The target is an OmpH-like outer membrane protein from Anatilimnocola, possibly a single domain of it, and the binder is a 63-residue helical minibinder.

Target sequence: MTYTSTRLLLGVLAVACAVPSPLTAQDKPAELPIAVLNLDKVFAGYTKHSDRLQPLRDSAKELDETVQIRQVELETAANQMRKSPPGSPDQQRAQGQLIKLQNDLRQFVEQERQKLQKREVVILITTQRDIDEQLKKICQARGLKLVLRQNSPPDENQPLQELVKNLGRDVIYQDGLDITDDVLKALNETESK

Starting binder: MSGVEQLQEIERRYREYKESGLSVVELMNRPIEVRLLVIDLRVAGLNEEARRVERLWREALAQ

Co-folded model of the target and the binder:
């Protein structure tokens, strides 16, 4: 079964002005003064940033080892409490010791965590200043006027909440604007030498 | 809230810090939080629950 539709088409053939374009002579498109940067990749790959963090990793490992030792002391105190007759003076003393050790450990861990967190904040600010300085140099050399943050590609192992946040990203598509590797290479060459 | 539910809450907070990507200290707190949970359960006399949390934590680390 065939449909036949006859339409009177008044076609005005617009004579395309056949201006031979110099652009068909392989001119490049105008460069945009815009770039994109994946900050997460820069922080992850900046060797001096990782080196600044290493003493914090070491201190955090030492804290965990101290907590392990204190856990053994608490388990010993709990065992002594269980061996005592219920309501006895020995059980009351053991319970008091157990509660004191627990509270002391919580206070100690909180204090040490706050110290490590303050040190990390300083490191992050210092690294951000290094990145800003390098961006200024690269942008001035290349005539870039704006750098936008680009997110890492989605990872199928991410929680749904993080995948949904990635849908709200500002940079949806770009081609040839990514300077992340250039910035990272410059950071690692400058700071190591 | 049970010990297992408290472990799951610790793991949820850990995933949030890991996805933020910038805090080494918060990532390193994860095993310490689990130790403190186990201690709290044993102080409360909840030894079976403490053993259950410890088993689940060891299984998570073996991955």
């Amino acid at each position: 079964m065939t449909y036949t539709s006859t339409r009177l088409l008044l076609g005005v053939l617009a004579v395309a002005c056949a201006v031979p374009s110099p652009l068909t002579a392989q001119d490049k498109p105008a460069e945009l003064p815009i770039a994109v940067l994946n900050l997460d990749k820069v922080f992850a790959g900046y060797t001096k940033h990782s080196d600044r963090l290493q003493p914090l990793r070491d201190s955090a490992k030492e804290l965990d080892e101290t907590v392990q030792i204190r856990q053994v002391e608490l388990e010993t105190a709990a065992n002594q409490m269980r061996k005592s007759p219920p309501g006895s003076p020995d059980q009351q003393r053991a319970q008091g010791q157990l509660i004191k050790l627990q509270n002391d450990l919580r206070q100690f861990v909180e204090q040490e965590r706050q110290k490590l967190q303050k040190r990390e904040v300083v490191i992050l600010i210092t690294t951000q200043r290094d990145i800003d300085e390098q961006l200024k140099k690269i942008c001035q050399a290349r005539g870039l006027k704006l750098v936008l943050r680009q997110n890492s590609p989605p990872d199928e192992n991410q929680p749904l909440q993080e995948l949904v946040k990635n849908l709200g990203r500002d940079v949806i598509y770009q081609d040839g604007l990514d300077i992340t590797d250039d910035v990272l290479k410059a950071l690692n060459e400058t700071e190591s030498k | 809230m049970s010990g297992v539910e408290q472990l799951q809450e610790i793991e949820r907070r850990y995933r949030e810090y890991k996805e933020s990507g910038l805090s080494v200290v918060e990532l390193m707190n994860r095993p310490i939080e689990v130790r403190l949970l186990v201690i709290d359960l044993r102080v409360a006399g909840l030894n079976e629950e403490a053993r259950r949390v410890e088993r689940l934590w060891r299984e998570a680390l073996a991955q």

The site is mostly helical, running along target residues 53 to 82 and 98 to 120, and mixes leucines and valines with charged and polar side chains. The binder faces it chiefly with its second helix. All structures and binding outcomes here are computational predictions, and none has been measured. Mutations are always in the binder, and each mutant is built from and compared with the running best, initially the starting design.

What happens with glycine in place of Val24, aspartate in place of Glu26 and methionine in place of Leu36?

Result: The modelled interaction gets weaker. Gly24 keeps a backbone hydrogen bond to target Glu120 but has no side chain to cover target Leu53. The shorter Asp26 loses the salt bridge to target Arg113, and Met36 trades target Val109 for Arg106. Any of these losses could contribute.

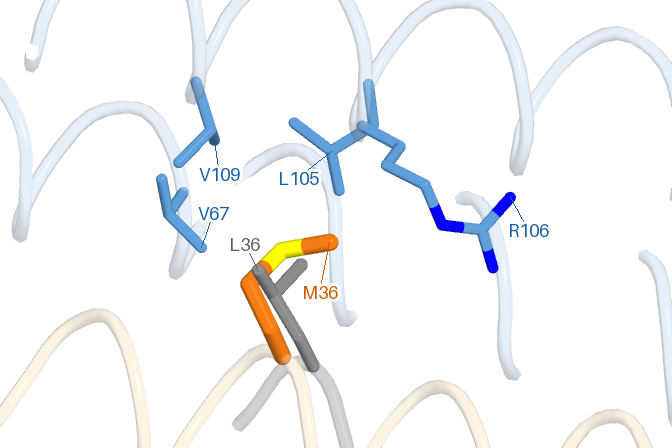
Methionine in place of Leu36 near target Leu105, Arg106 and Val109, with the old side chain gray, the new one orange and target residues blue. Only one of the repeated predictions is pictured each time, with dashes for its possible hydrogen bonds; the description keeps to bonds found in a majority of the models.

What about valine in place of Leu22, proline in place of Leu36 and histidine in place of Asp40?

Result: This mutant is far inferior by the score, and cannot be placed reliably on the target. Proline probably disrupts the second helix where Leu36 rests against target Leu105 and Val109. Histidine also lacks the negative charge that pairs Asp40 with target Arg106.

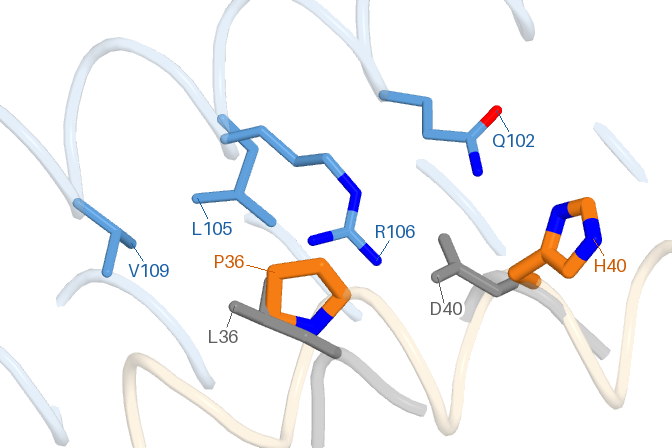
Proline in place of Leu36 and histidine in place of Asp40, laid onto the earlier pose near target Gln102, Leu105, Arg106 and Val109.

How does the binder fare with leucine in place of Glu19, arginine in place of Val25 and glutamine in place of Glu26?

Result: These mutations are predicted to weaken binding greatly, leaving no dependable pose. Val25 nestles against target Leu56, Leu116 and Glu120, a spot that may not accommodate a long, charged arginine. Neutral glutamine cannot preserve the salt bridge to target Arg113.

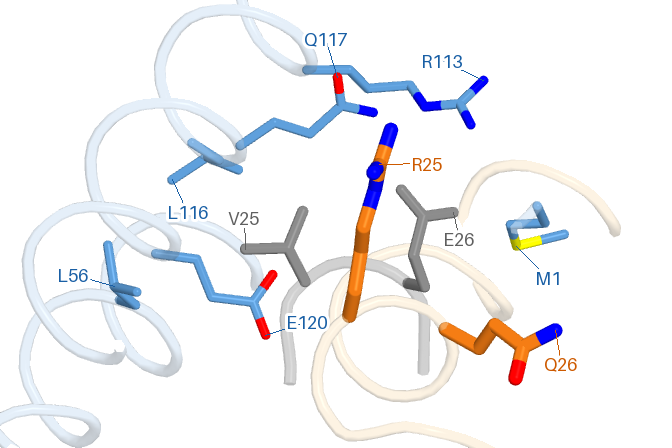
Arginine in place of Val25 and glutamine in place of Glu26, with target Leu56, Arg113, Leu116 and Glu120.

And with phenylalanine in place of Leu22, tyrosine in place of Glu26 and valine in place of Ile32?

Result: The modelled interaction becomes much weaker, and the pose uncertain. Ile32 sits among target Leu63, Asp64, Val67 and Val109, where valine would fill less space. Tyrosine removes the charge facing target Arg113, and phenylalanine adds bulk beside target Phe43. Their effects cannot be separated.

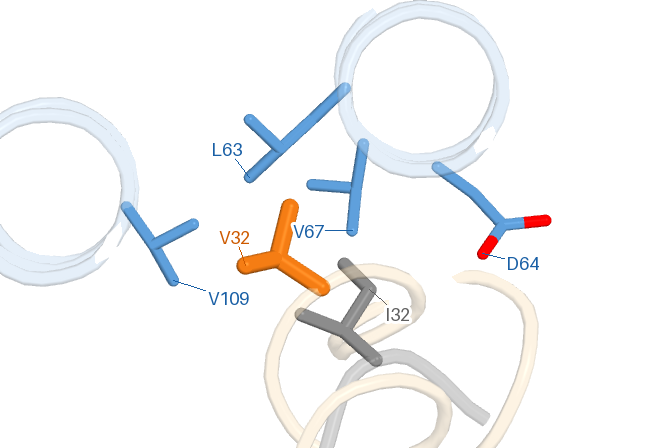
Valine in place of Ile32, laid onto the earlier pose among target Leu63, Asp64, Val67 and Val109.

What comes of leucine in place of Val25, methionine in place of Arg35 and tryptophan in place of Asn47?

Result: By the score the mutant is greatly inferior, with no trustworthy placement. Methionine cannot reproduce Arg35's salt bridge to target Asp64. Leucine may crowd the space Val25 fills, while tryptophan replaces a residue that only grazes target Arg82. No single cause is established.

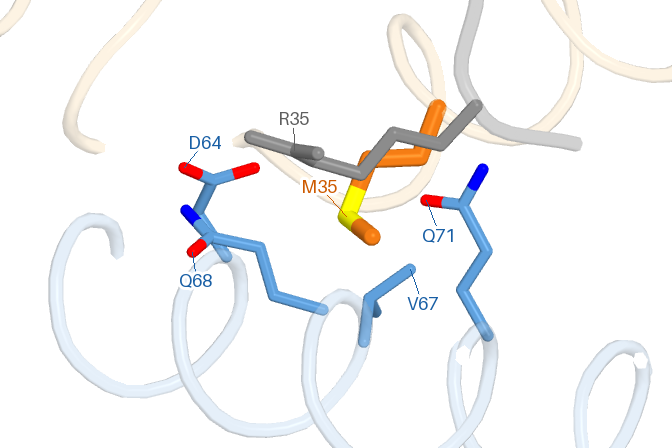
Methionine in place of Arg35, laid onto the earlier pose beside target Asp64, Val67, Gln68 and Gln71.

What is the effect of aspartate in place of Pro31 and tyrosine in place of Arg42?

Result: Predicted binding is about the same, so the starting design stays. Tyr42 gives up the salt bridge to target Glu75 but still lies against it and gains a backbone hydrogen bond with target Arg82. Asp31 brings a like charge near target Asp64. Gains and losses may cancel.

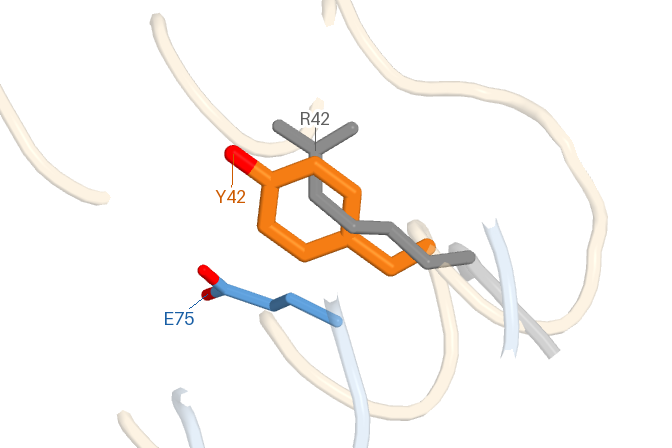
Tyrosine in place of Arg42 beside target Glu75.

What follows from lysine in place of Val25, threonine in place of Val43 and glutamine in place of Asn47?

Result: A large weakening of binding is predicted, and no reliable pose emerges. Lysine puts a charge near target Leu56 and Leu116, and threonine adds a hydroxyl where Val43 meets target Leu98. Both plausibly spoil hydrophobic contacts.

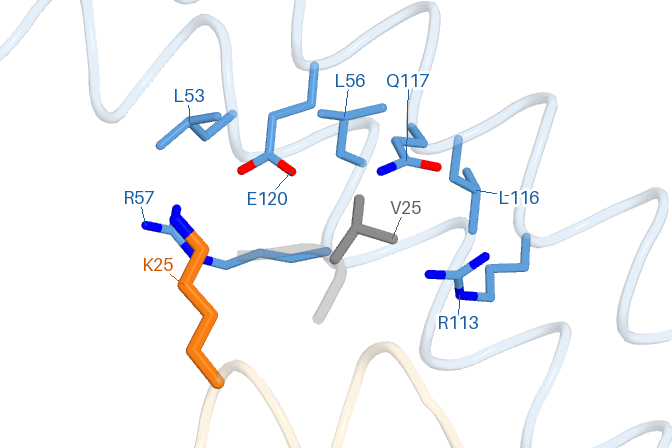
Lysine in place of Val25, laid onto the earlier pose near target Leu56, Leu116 and Glu120.

How about phenylalanine in place of Glu19, tyrosine in place of Asp40 and serine in place of Glu54?

Result: The mutant is far inferior by the score, and its position is unresolved. Removing the two glutamates should ease repulsion from target Glu162 and Glu75. That may be outweighed by losing Asp40, which hydrogen-bonds to target Gln102 and pairs with target Arg106.

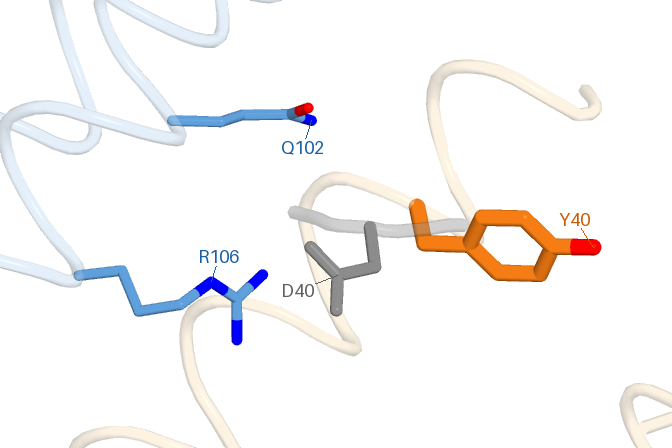
Tyrosine in place of Asp40, with target Gln102 and Arg106.

What happens with alanine in place of Val24, methionine in place of Ile39 and alanine in place of Val43?

Result: This set is predicted to weaken binding. Ala24 retains Val24's contacts, but Met39 shifts from target Gln71 toward Gln102, and Ala43 no longer reaches target Leu98. The binder's Asp40 also loses its hydrogen bond to target Gln102. Looser packing at this end of the helix is a plausible cause.

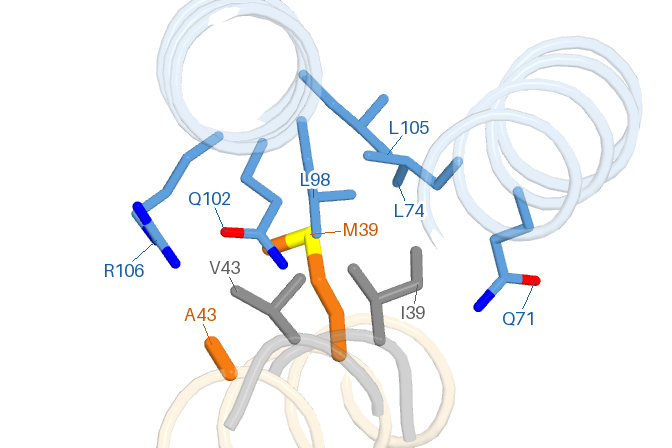
Methionine in place of Ile39 and alanine in place of Val43, near target Gln71, Leu74, Leu98 and Gln102.

What about glutamate in place of Arg35, proline in place of Leu36 and glutamate in place of Asp40?

Result: The modelled interaction gets far weaker, without a credible pose. Glu35 would turn attraction to target Asp64 into repulsion, and proline again threatens the helix. Beside these, the milder lengthening at position 40 cannot be judged.

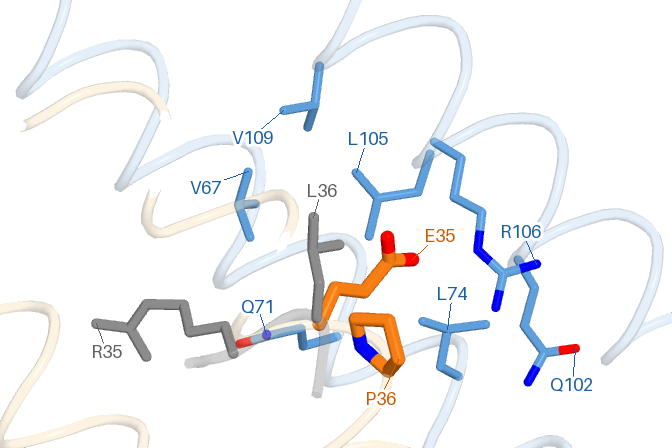
Glutamate in place of Arg35 and proline in place of Leu36, with target Val67, Gln71, Leu105 and Val109.

What is the effect of leucine in place of Met28 and methionine in place of Asn29?

Result: The pair is predicted to strengthen binding and becomes the running best. Met28 touches only target Ala60, whereas Leu28 also reaches target Leu56 and Arg57. Met29 keeps Asn29's contact with target Arg113 and adds target Leu63, while binder Glu33 gains a salt bridge to that arginine. Broader hydrophobic coverage seems to outweigh losses elsewhere, including binder Arg42's salt bridge.

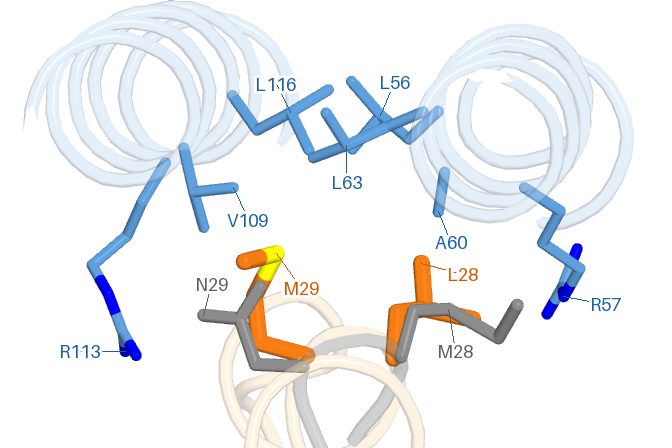
Leucine in place of Met28 and methionine in place of Asn29, with target Leu56, Arg57, Ala60, Leu63 and Arg113.

What comes of lysine in place of Arg13, isoleucine in place of Arg30 and aspartate in place of Asn47?

Result: The mutant is superior by the score, and all three mutations carry forward. None of the new residues touches the target steadily, so the explanation is uncertain. Like-charge pairings of binder Arg13 with target Arg113 and binder Glu19 with target Glu162 disappear, which may help. Binder Arg35 and Arg42 also recover polar contacts with target Gln71 and Glu75, respectively.

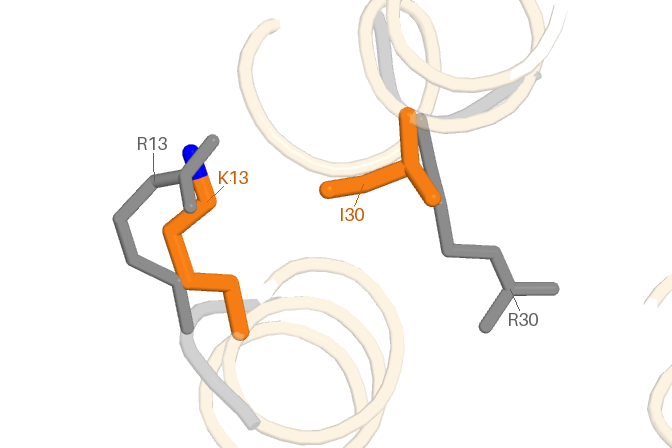
Lysine in place of Arg13 and isoleucine in place of Arg30, with the old binder laid onto the new pose.

How does the binder fare with aspartate in place of Arg51, glutamate in place of Arg52 and glutamate in place of Gln63?

Result: The modelled interaction is essentially unchanged, and the running best stands. These third-helix and tail positions make no lasting target contact before or after, probably explaining why even charge reversals matter little.

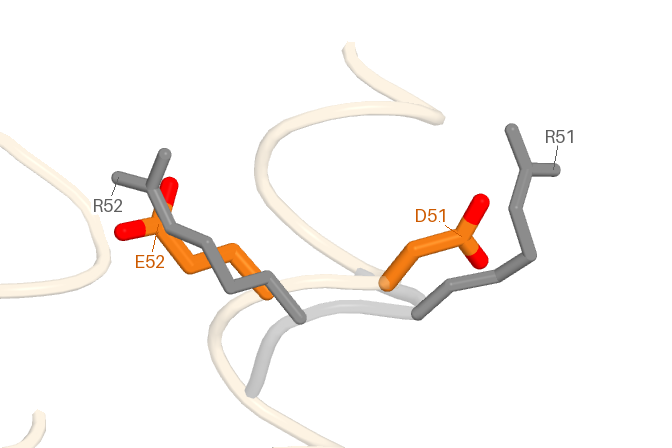
Aspartate in place of Arg51 and glutamate in place of Arg52, with no target residue close enough to draw.

And with glutamate in place of Gln8 and glutamate in place of Gln63?

Result: The mutant is about level by the score and is not kept. Neither the first-helix position nor the tail engages the target, so the added charges have no evident partner.

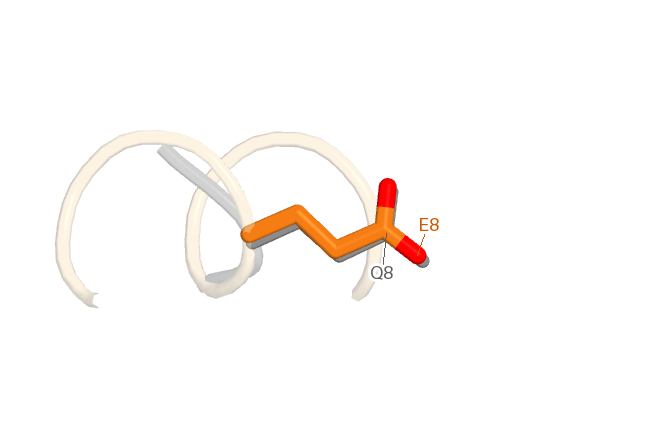
Glutamate in place of Gln8, with no target residue nearby.

What follows from aspartate in place of Glu19, asparagine in place of Ser23 and methionine in place of Arg42?

Result: Little change in binding is predicted, and the running best remains. Asp19 leaves target Pro159, while Asn23 maintains a hydrogen bond with target Glu120, now involving backbone. Met42 loses the salt bridge to target Glu75 but lies against it and target Leu74. A new salt bridge from binder Asp47 to target Arg82 may help compensate.

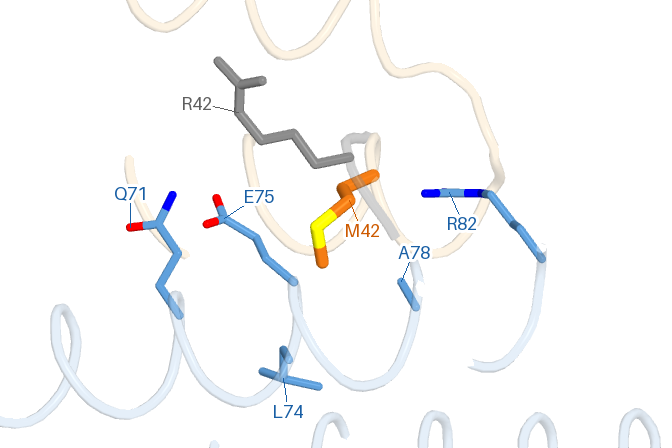
Methionine in place of Arg42, with target Leu74, Glu75 and Arg82.

What about glutamate in place of Leu22, aspartate in place of Glu48 and valine in place of Ala60?

Result: The modelled interaction gets stronger, making this mutant the running best. Glu22, in a loop, gives up Leu22's contact with target Phe43, and the two third-helix positions stay clear of the target. The contacts do not explain the gain.

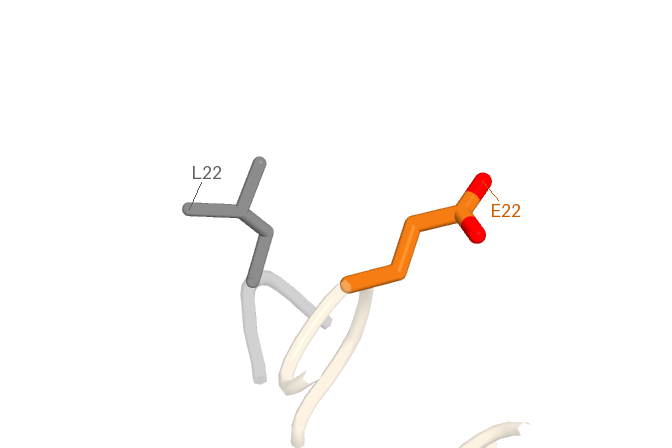
Glutamate in place of Leu22, with the old binder laid onto the new pose.

What happens with aspartate in place of Glu26 and phenylalanine in place of Val38?

Result: By the score there is no real difference, so neither is adopted. Asp26 only brushes target Arg113 and Gln117, where Glu26 makes a salt bridge and a hydrogen bond. Phe38 presses on target Gln71, which Val38 scarcely reaches, perhaps offsetting the loss.

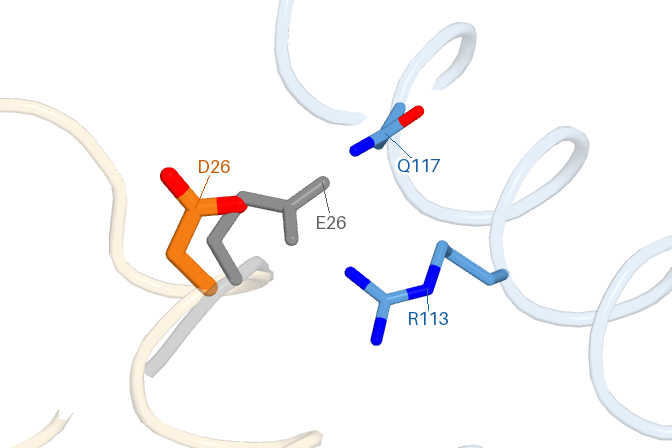
Aspartate in place of Glu26, with target Arg113 and Gln117.

What is the effect of aspartate in place of Ser23, aspartate in place of Leu28 and isoleucine in place of Arg35?

Result: Predicted binding holds roughly steady, and the running best is retained. Asp23 swaps a hydrogen bond to target Glu120 for a like-charge pairing. Asp28 loses target Leu56 but forms a salt bridge with target Arg57. Ile35 abandons target Asp64 yet covers target Val67 and Gln71, suggesting that this arginine is replaceable in some settings.

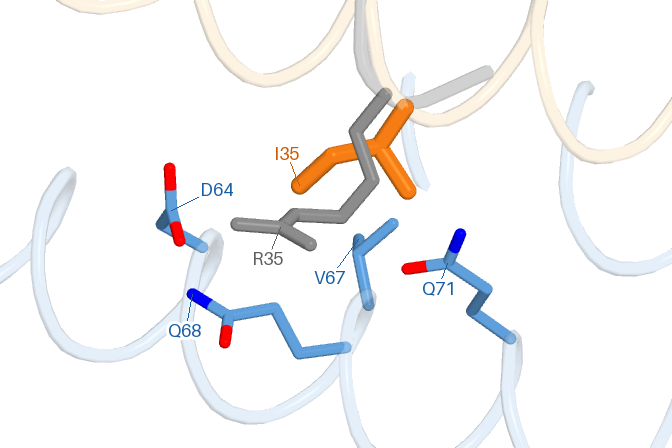
Isoleucine in place of Arg35, with target Asp64, Val67, Gln68 and Gln71.

The best design overall is far superior to the start by the score and has a confidently predicted interface. Its new residues are Lys13, Glu22, Leu28, Met29, Ile30, Asp47, Asp48 and Val60.

Final binder: MSGVEQLQEIERKYREYKESGESVVELLMIPIEVRLLVIDLRVAGLDDEARRVERLWREVLAQ

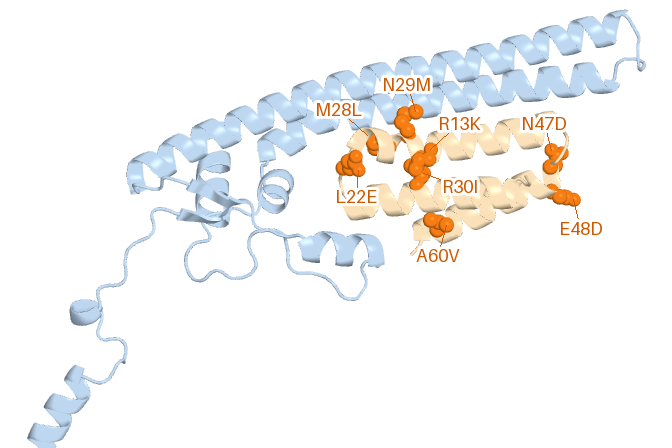
The whole final complex, with the target pale blue, the binder pale orange and side chains that differ from the start as orange spheres.

For this target, the predictions favor a continuous hydrophobic face on the binder's second helix. Val24 covers target Leu53, Val25 meets target Leu116, Leu28 spans target Leu56 to Ala60, and Met29 and Ile32 share target Leu63. Further along, Leu36 rests on target Leu105 and Val109, Ile39 on target Gln71, and Val43 on target Leu74 and Leu98.

Around that face, they favor complementary polar groups: binder Ser23 and the neighboring backbone toward target Glu120, acids at 26 and 40 toward target Arg113 and Arg106, and arginines at 35 and 42 toward target Asp64 and Glu75. Position 42 appears flexible, and some mutants lose the salt bridge at 26 or 35 without a net cost.

Since mutations come in groups, the warnings are inferences. The predictions favor avoiding proline at binder position 36, larger or positively charged residues at 25, replacement of Asp40, and smaller side chains at 24, 32 and 43.